The starting design is an 85-residue helical minibinder that rests mainly through its second and fourth helices on helices of its target, a cytochrome c from Chitinophaga.

Target sequence: MRPCLLLVLTAIGLITYSSCHQSPPTPVKTDSTEIKLVAGFQQGEALFRRYCASCHRSPKRGGHHNEMLVGLFERMPAPSTQYFIRYIQDSRALEQAGDQYAVAVARDYNHTANHHFRDSMTVAEMRSLIVYIRVMGSR

Starting binder sequence: MEIIIEIIIEIIVEEILSIINRKKFEKKSKKVIKEIIKDFNDDDDDDLEKLKKNSKKNQVLFLKLLLRAFFTKKINPKQLLYIIL

The two are predicted to dock like this:
Amino acid sequence: MRPCLLLVLTAIGLITYSSCHQSPPTPVKTDSTEIKLVAGFQQGEALFRRYCASCHRSPKRGGHHNEMLVGLFERMPAPSTQYFIRYIQDSRALEQAGDQYAVAVARDYNHTANHHFRDSMTVAEMRSLIVYIRVMGSR
Amino acid sequence: MEIIIEIIIEIIVEEILSIINRKKFEKKSKKVIKEIIKDFNDDDDDDLEKLKKNSKKNQVLFLKLLLRAFFTKKINPKQLLYIIL
Repeated sequence: MRPCLLLVLTAIGLITYSSCHQSPPTPVKTDSTEIKLVAGFQQGEALFRRYCASCHRSPKRGGHHNEMLVGLFERMPAPSTQYFIRYIQDSRALEQAGDQYAVAVARDYNHTANHHFRDSMTVAEMRSLIVYIRVMGSR
Repeated sequence: MEIIIEIIIEIIVEEILSIINRKKFEKKSKKVIKEIIKDFNDDDDDDLEKLKKNSKKNQVLFLKLLLRAFFTKKINPKQLLYIIL
């Protein structure tokens, strides 16, 4: 573990308790684009926690996503955003239609990887979920 | 209160950027931000396209997202380090 980076992370906690020497506040202009992306990321985190974390959590990695989601969108058929949406809407339907990716995943997990969120999330919510998964699964 | 948290995040972002391998992180942050803009916005918003080209804003935004996840205890320090290093 690199001690300089660990010290920076632990100092974050200490700064919240110490107010004797604060830097002067700088005016922060957060543009509407950044606000929109931050809001989408936060919504995606909530959706992941509600619908995905029960299966995709890794307790050893901090409990919110597992190795199966790292680099996911490089492995999925292109265009991967649209494919991800179809897949989580009804992965069984893709498998039964003979989609090679869905068939391979179903075989690899003995037909227990079943996703059917069409009636649980809107497409807009699924796009926010994708934002979260891309950030958290980046390597 | 939110203003104070934002200032603290800005300070931590600058500190992290000063100590990491900037070339590797710049490449990763550009890739991730480009992909989430594409996925999140179908309209090709000009402001989002400008964000794709601004390397410093990409790095700052990517770190802000990760730090929010860290402060809400959605990732641990090991996972944060794996992503930024």

Binder I36, F40, F62 and L65 cover a hydrophobic surface that includes target L37, V38, F41, V131 and V135, with salt bridges around its edge. However plausible, the structures and binding effects described here are predictions, not measurements. Each design is made from, and compared with, the best so far, called the reference.

E10F+K31H+D39K+N76Q has much lower predicted affinity than the starting design, and no reliable pose. In the reference, binder D39 in helix 2 hydrogen-bonds to target T81 and pairs with target R134, while binder K31 pairs with target E74. Lysine at 39 probably repels the arginine, though the other replacements may contribute.

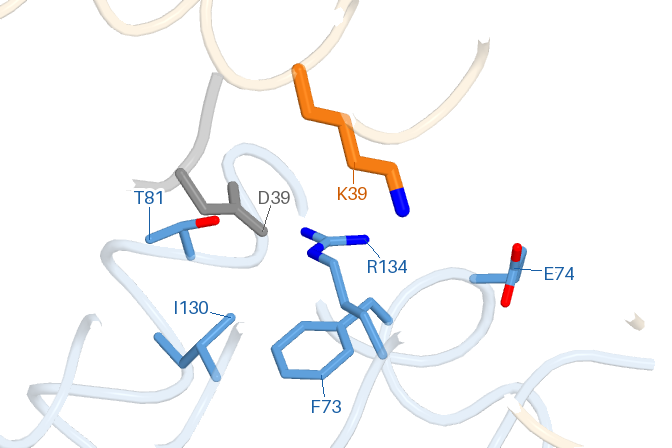
D39K laid onto the reference pose near target T81 and R134, with the old side chain gray, the new one orange and target residues blue. Here and below, any dashes link polar atoms that lie close in one sampled model; the text counts only contacts that most of the models share.

D39R+Q79W is also a much poorer predicted binder. It cannot be placed with confidence, and again a positive charge replaces the partner of target R134. Tryptophan at 79 might additionally disturb the glutamine's contact with target H64.

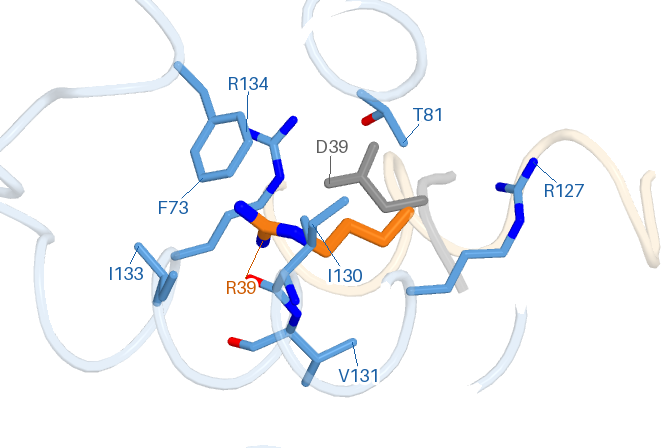
D39R laid onto the reference pose near target T81, R127 and R134.

With D42Q+F71W, predicted affinity is about unchanged. Glutamine in the binder loop rests against target R127, which aspartate only grazes, and binder T72 gains a hydrogen bond to target E45. Position 71 has no lasting contact either way. Added contacts need not bring a gain, and the reference stays.

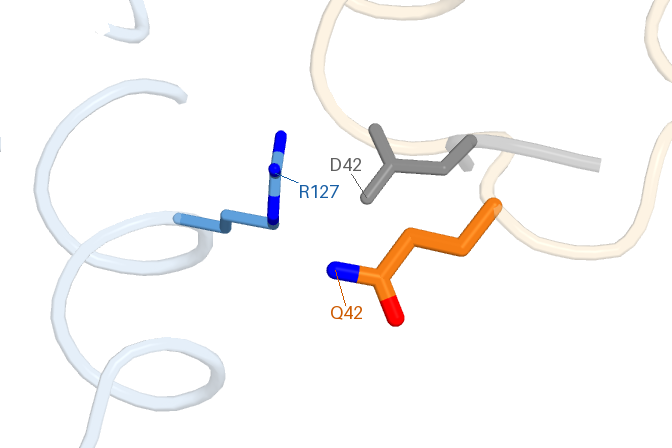
D42Q beside target R127.

I11V+K64F is predicted to weaken binding, and its pose is uncertain. Binder I11 has no regular target contact, whereas K64 in helix 4 forms a salt bridge with target E34. Phenylalanine cannot supply that charge, making it the likelier cause.

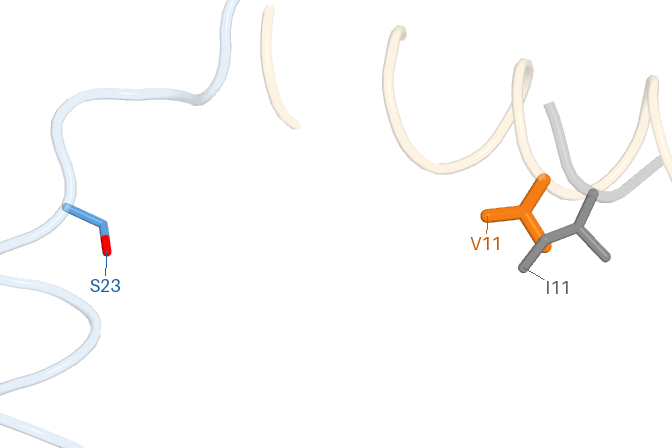
I11V near target S23.

For K28E+I36W, predicted affinity is much lower, and no dependable pose emerges. In the reference, binder I36 lies against target V131 and R134, where tryptophan may be too bulky. The charge reversal at 28, beside target R139, could also matter.

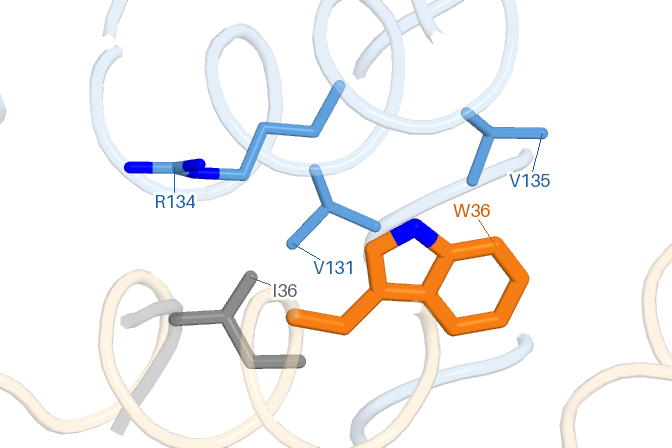
I36W with target V131, R134 and V135.

K57L+F62E is predicted to weaken binding greatly, leaving the placement unresolved. Of these helix 4 residues, only F62 consistently touches the target in the reference, at V135. Burying a carboxylate against valine would be costly, which plausibly explains the result.

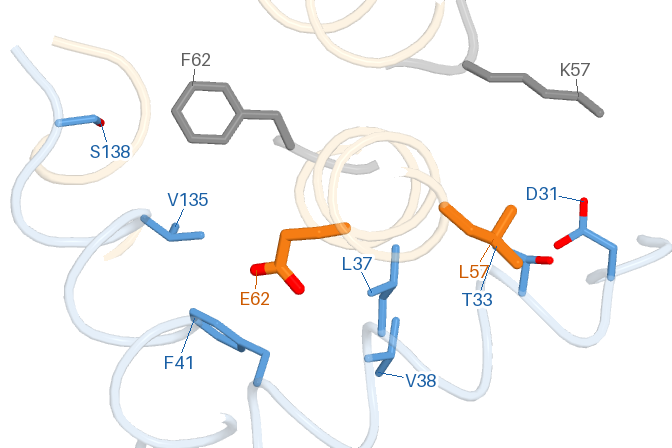
F62E and K57L laid onto the reference pose near target D31, L37, F41 and V135.

K64Y+F71Y makes a much poorer predicted binder, without a trustworthy pose. Once more an aromatic ring replaces the lysine paired with target E34. Since position 71 accepts tryptophan in an earlier design, suspicion falls on 64, although the contacts do not explain why this loss exceeds that of I11V+K64F.

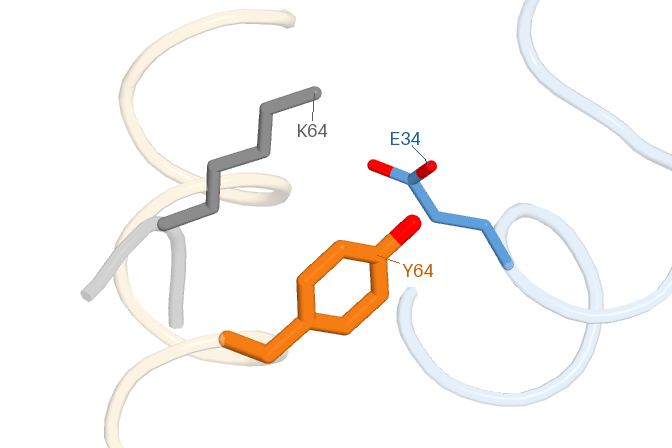
K64Y laid onto the reference pose beside target E34.

F40L+K78E has higher predicted affinity. Leucine in helix 2 keeps the phenylalanine's contacts with target L37, G40 and V131 while giving up target K36. Binder I36 now reaches target L37, and binder D39 packs less against target T81, so the smaller side chain may let the helix settle differently. Glutamate at 78 only brushes target K60, but could add some attraction. Both replacements enter the new reference.

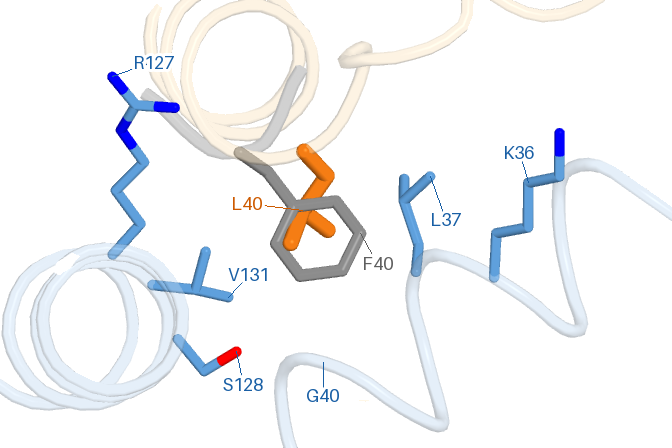
F40L among target K36, L37, G40 and V131.

I20Y+L40I+F62V+K74E is a poorer predicted binder than this reference. Isoleucine at 40 keeps target L37 but loses G40 and V131, and valine at 62 no longer reaches target V135. In a binder loop, glutamate at 74 turns a like-charge encounter with target R49 into a salt bridge, while sitting close to the acidic target E45. Position 20 stays out of contact. Thinner hydrophobic packing probably outweighs any gain, including new helix 1 contacts with target I15 and Q22.

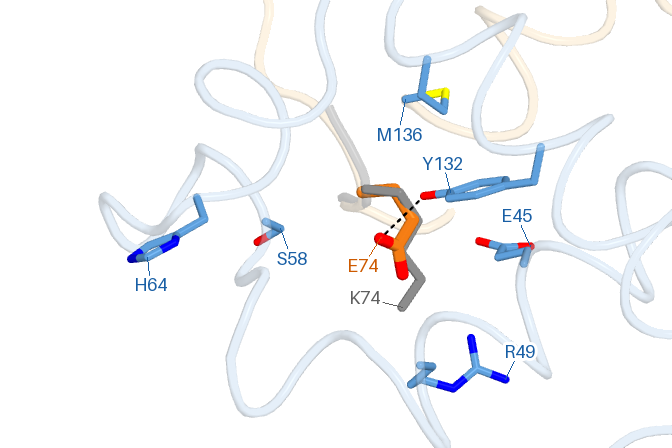
K74E near target E45, R49 and Y132.

K28R+L48F+L61I+K74E is predicted to strengthen binding. Phenylalanine in helix 3 extends the leucine's contact with target T33 to K36 and L37, and isoleucine at 61 touches target E34 as well as L37. Binder E74 pairs with target R49 and R57, plausibly offsetting its closeness to target E45. Arginine at 28 keeps the lysine's hydrogen bond to the target R139 backbone. Broader packing and better charge matching may both help, and all four replacements are carried forward.

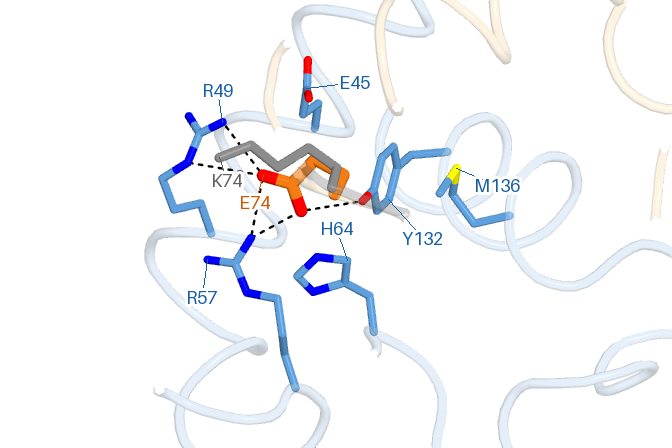
K74E near target E45, R49 and R57.

K38F+L51M leaves predicted affinity much the same. Methionine in helix 3 fits against target T33 and L37, which leucine only skims, and residue 38 gains a backbone hydrogen bond with target R127, which needs no aromatic ring. Binder Y82 also meets target R139. These additions bring no clear benefit, and neither replacement is kept.

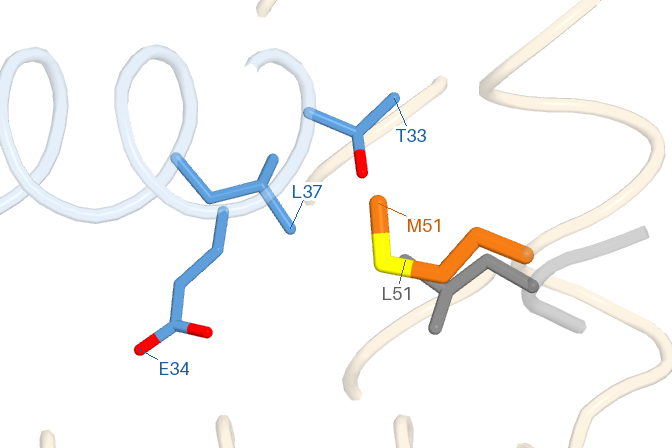
L51M beside target T33, E34 and L37.

With D42Y+I83K, predicted affinity is much higher. Tyrosine lies against target K36, where the loop's aspartate has no stable contact, although binder D45 loses its salt bridge to that lysine. In helix 5, K83 turns a glancing contact into packing against target M136 and hydrogen bonds to the backbone of target M136 and S138. An amino group suits the exposed carbonyls at a helix end. Either replacement could drive the gain, and both join the reference.

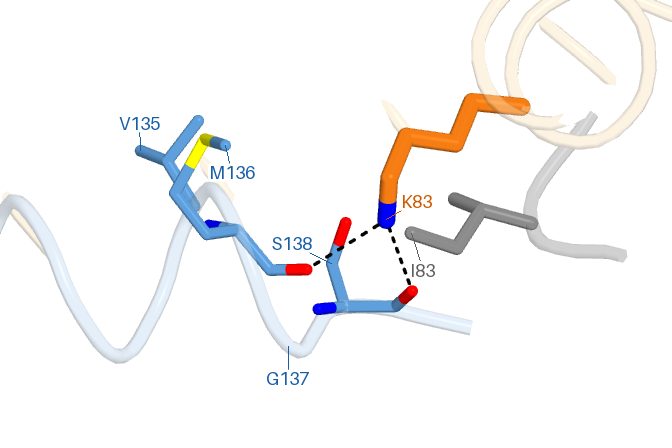
I83K beside target V135, M136, G137 and S138.

E35Q+R68K is about as good a predicted binder as the reference, which stays. Glutamine in helix 2 still touches target R134 but loses both the salt bridge to it and an unfavorable approach to target E74, effects that may cancel. Lysine at 68 keeps the positive charge and contacts target V38 in place of F41 and Q42.

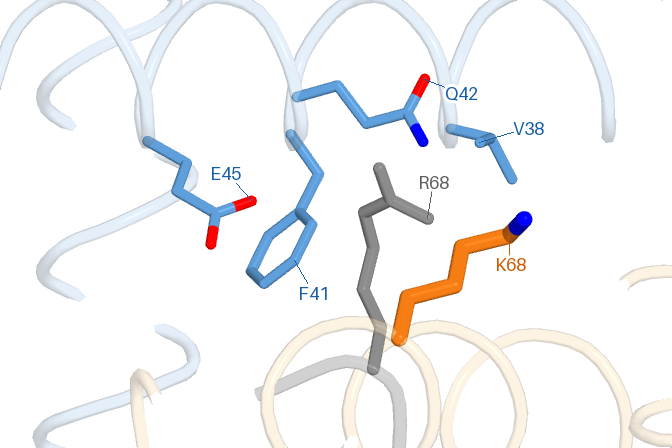
R68K with target V38, F41, Q42 and E45.

R28K+I36L+D47E+T72S barely changes predicted affinity and is not adopted. Leucine at 36 keeps target V131 and trades L37 for R134 and V135, while lysine at 28 retains the bond to the target R139 backbone. Serine at 72 loses the hydrogen bond to target E45, and position 47 remains peripheral. Together, these conservative replacements appear tolerated.

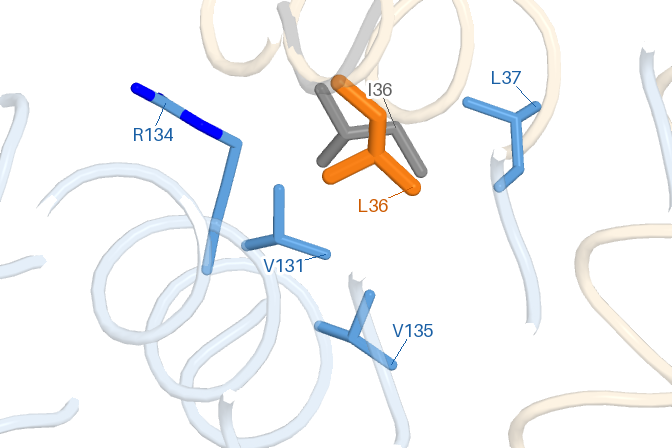
I36L among target L37, V131, R134 and V135.

For I12L+E35Q+N41G+D47E, predicted binding is again similar, so the reference holds. Glycine at 41 removes the loop's hydrogen bond to target R127, suggesting that this bond is dispensable. Glutamine at 35 makes the same trade as before, and binder positions 12 and 47 have little or no contact.

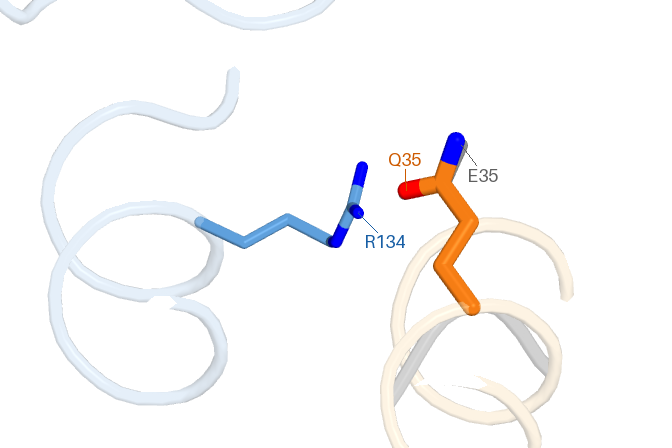
E35Q beside target R134.

E35Q+D39A is predicted to weaken binding sharply, and yields no credible pose. Because E35Q is tolerated in two other designs, D39A is the likely cause: alanine can neither hydrogen-bond through its side chain to target T81 nor pair with target R134. However, this design removes both acids from that arginine, so the combination may matter.

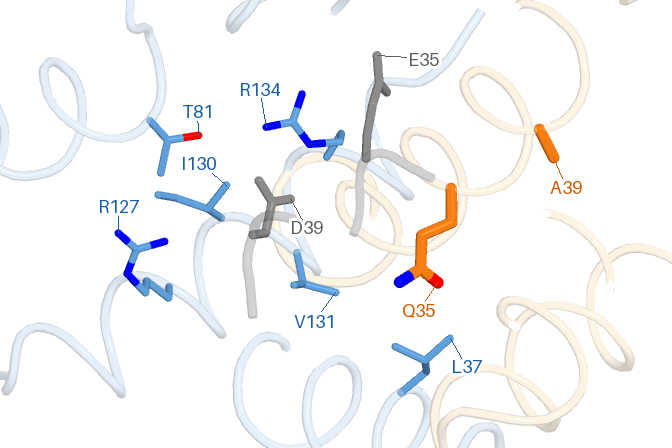
D39A and E35Q laid onto the reference pose near target T81, R127 and R134.

I33L+I36Y+D39P+P77N is a much poorer predicted binder, with no settled placement. Proline removes the carboxylate at 39 and probably distorts helix 2, while tyrosine may crowd the space that binder I36 fills against target L37 and V131. In the reference, binder I33 also touches target L37, and binder P77 has no persistent contact. The individual effects cannot be separated.

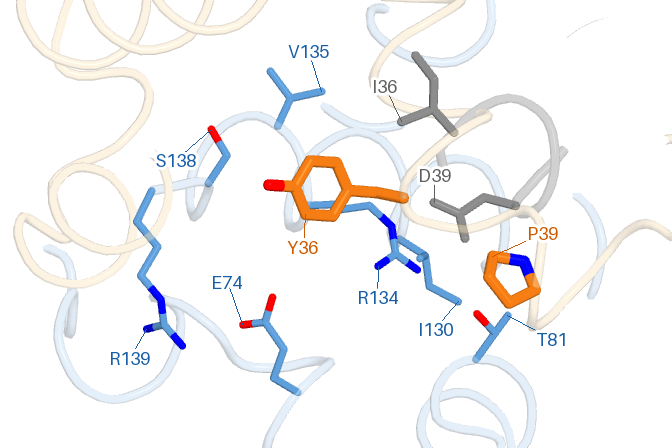
D39P and I36Y laid onto the reference pose near target T81, I130, R134 and V135.

The best design overall carries K28R+F40L+D42Y+L48F+L61I+K74E+K78E+I83K. Its predicted affinity is much higher than that of the starting design, and its interface is modelled with confidence.

Final binder sequence: MEIIIEIIIEIIVEEILSIINRKKFEKRSKKVIKEIIKDLNYDDDDDFEKLKKNSKKNQVIFLKLLLRAFFTKEINPEQLLYKIL

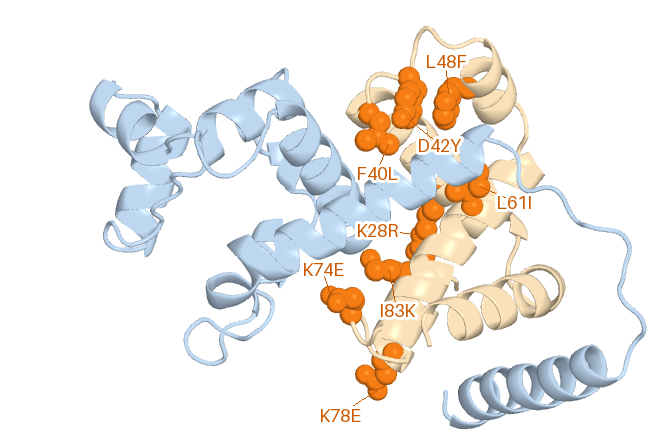
The final complex, with the target pale blue, the binder pale orange and side chains that differ from the start as orange spheres.

Against this target, the predictions favor a closely fitted hydrophobic center. Binder positions 36, 40, 61 and 65 supply medium aliphatic side chains over target L37, V38, F41, V131 and V135, with leucine at 40. Aromatic residues at binder 42 and 48 extend the cover around target K36. At the rim, the favored pattern is binder D39 facing target T81 and R134, K64 facing target E34, E74 facing target R49 and R57, and K83 reaching the backbone of target M136 and S138.

Because the replacements come in groups, these preferences are inferences. They argue against a basic residue, alanine or proline at binder 39, aromatic rings at 36 or 64, and a small or charged side chain in place of F62.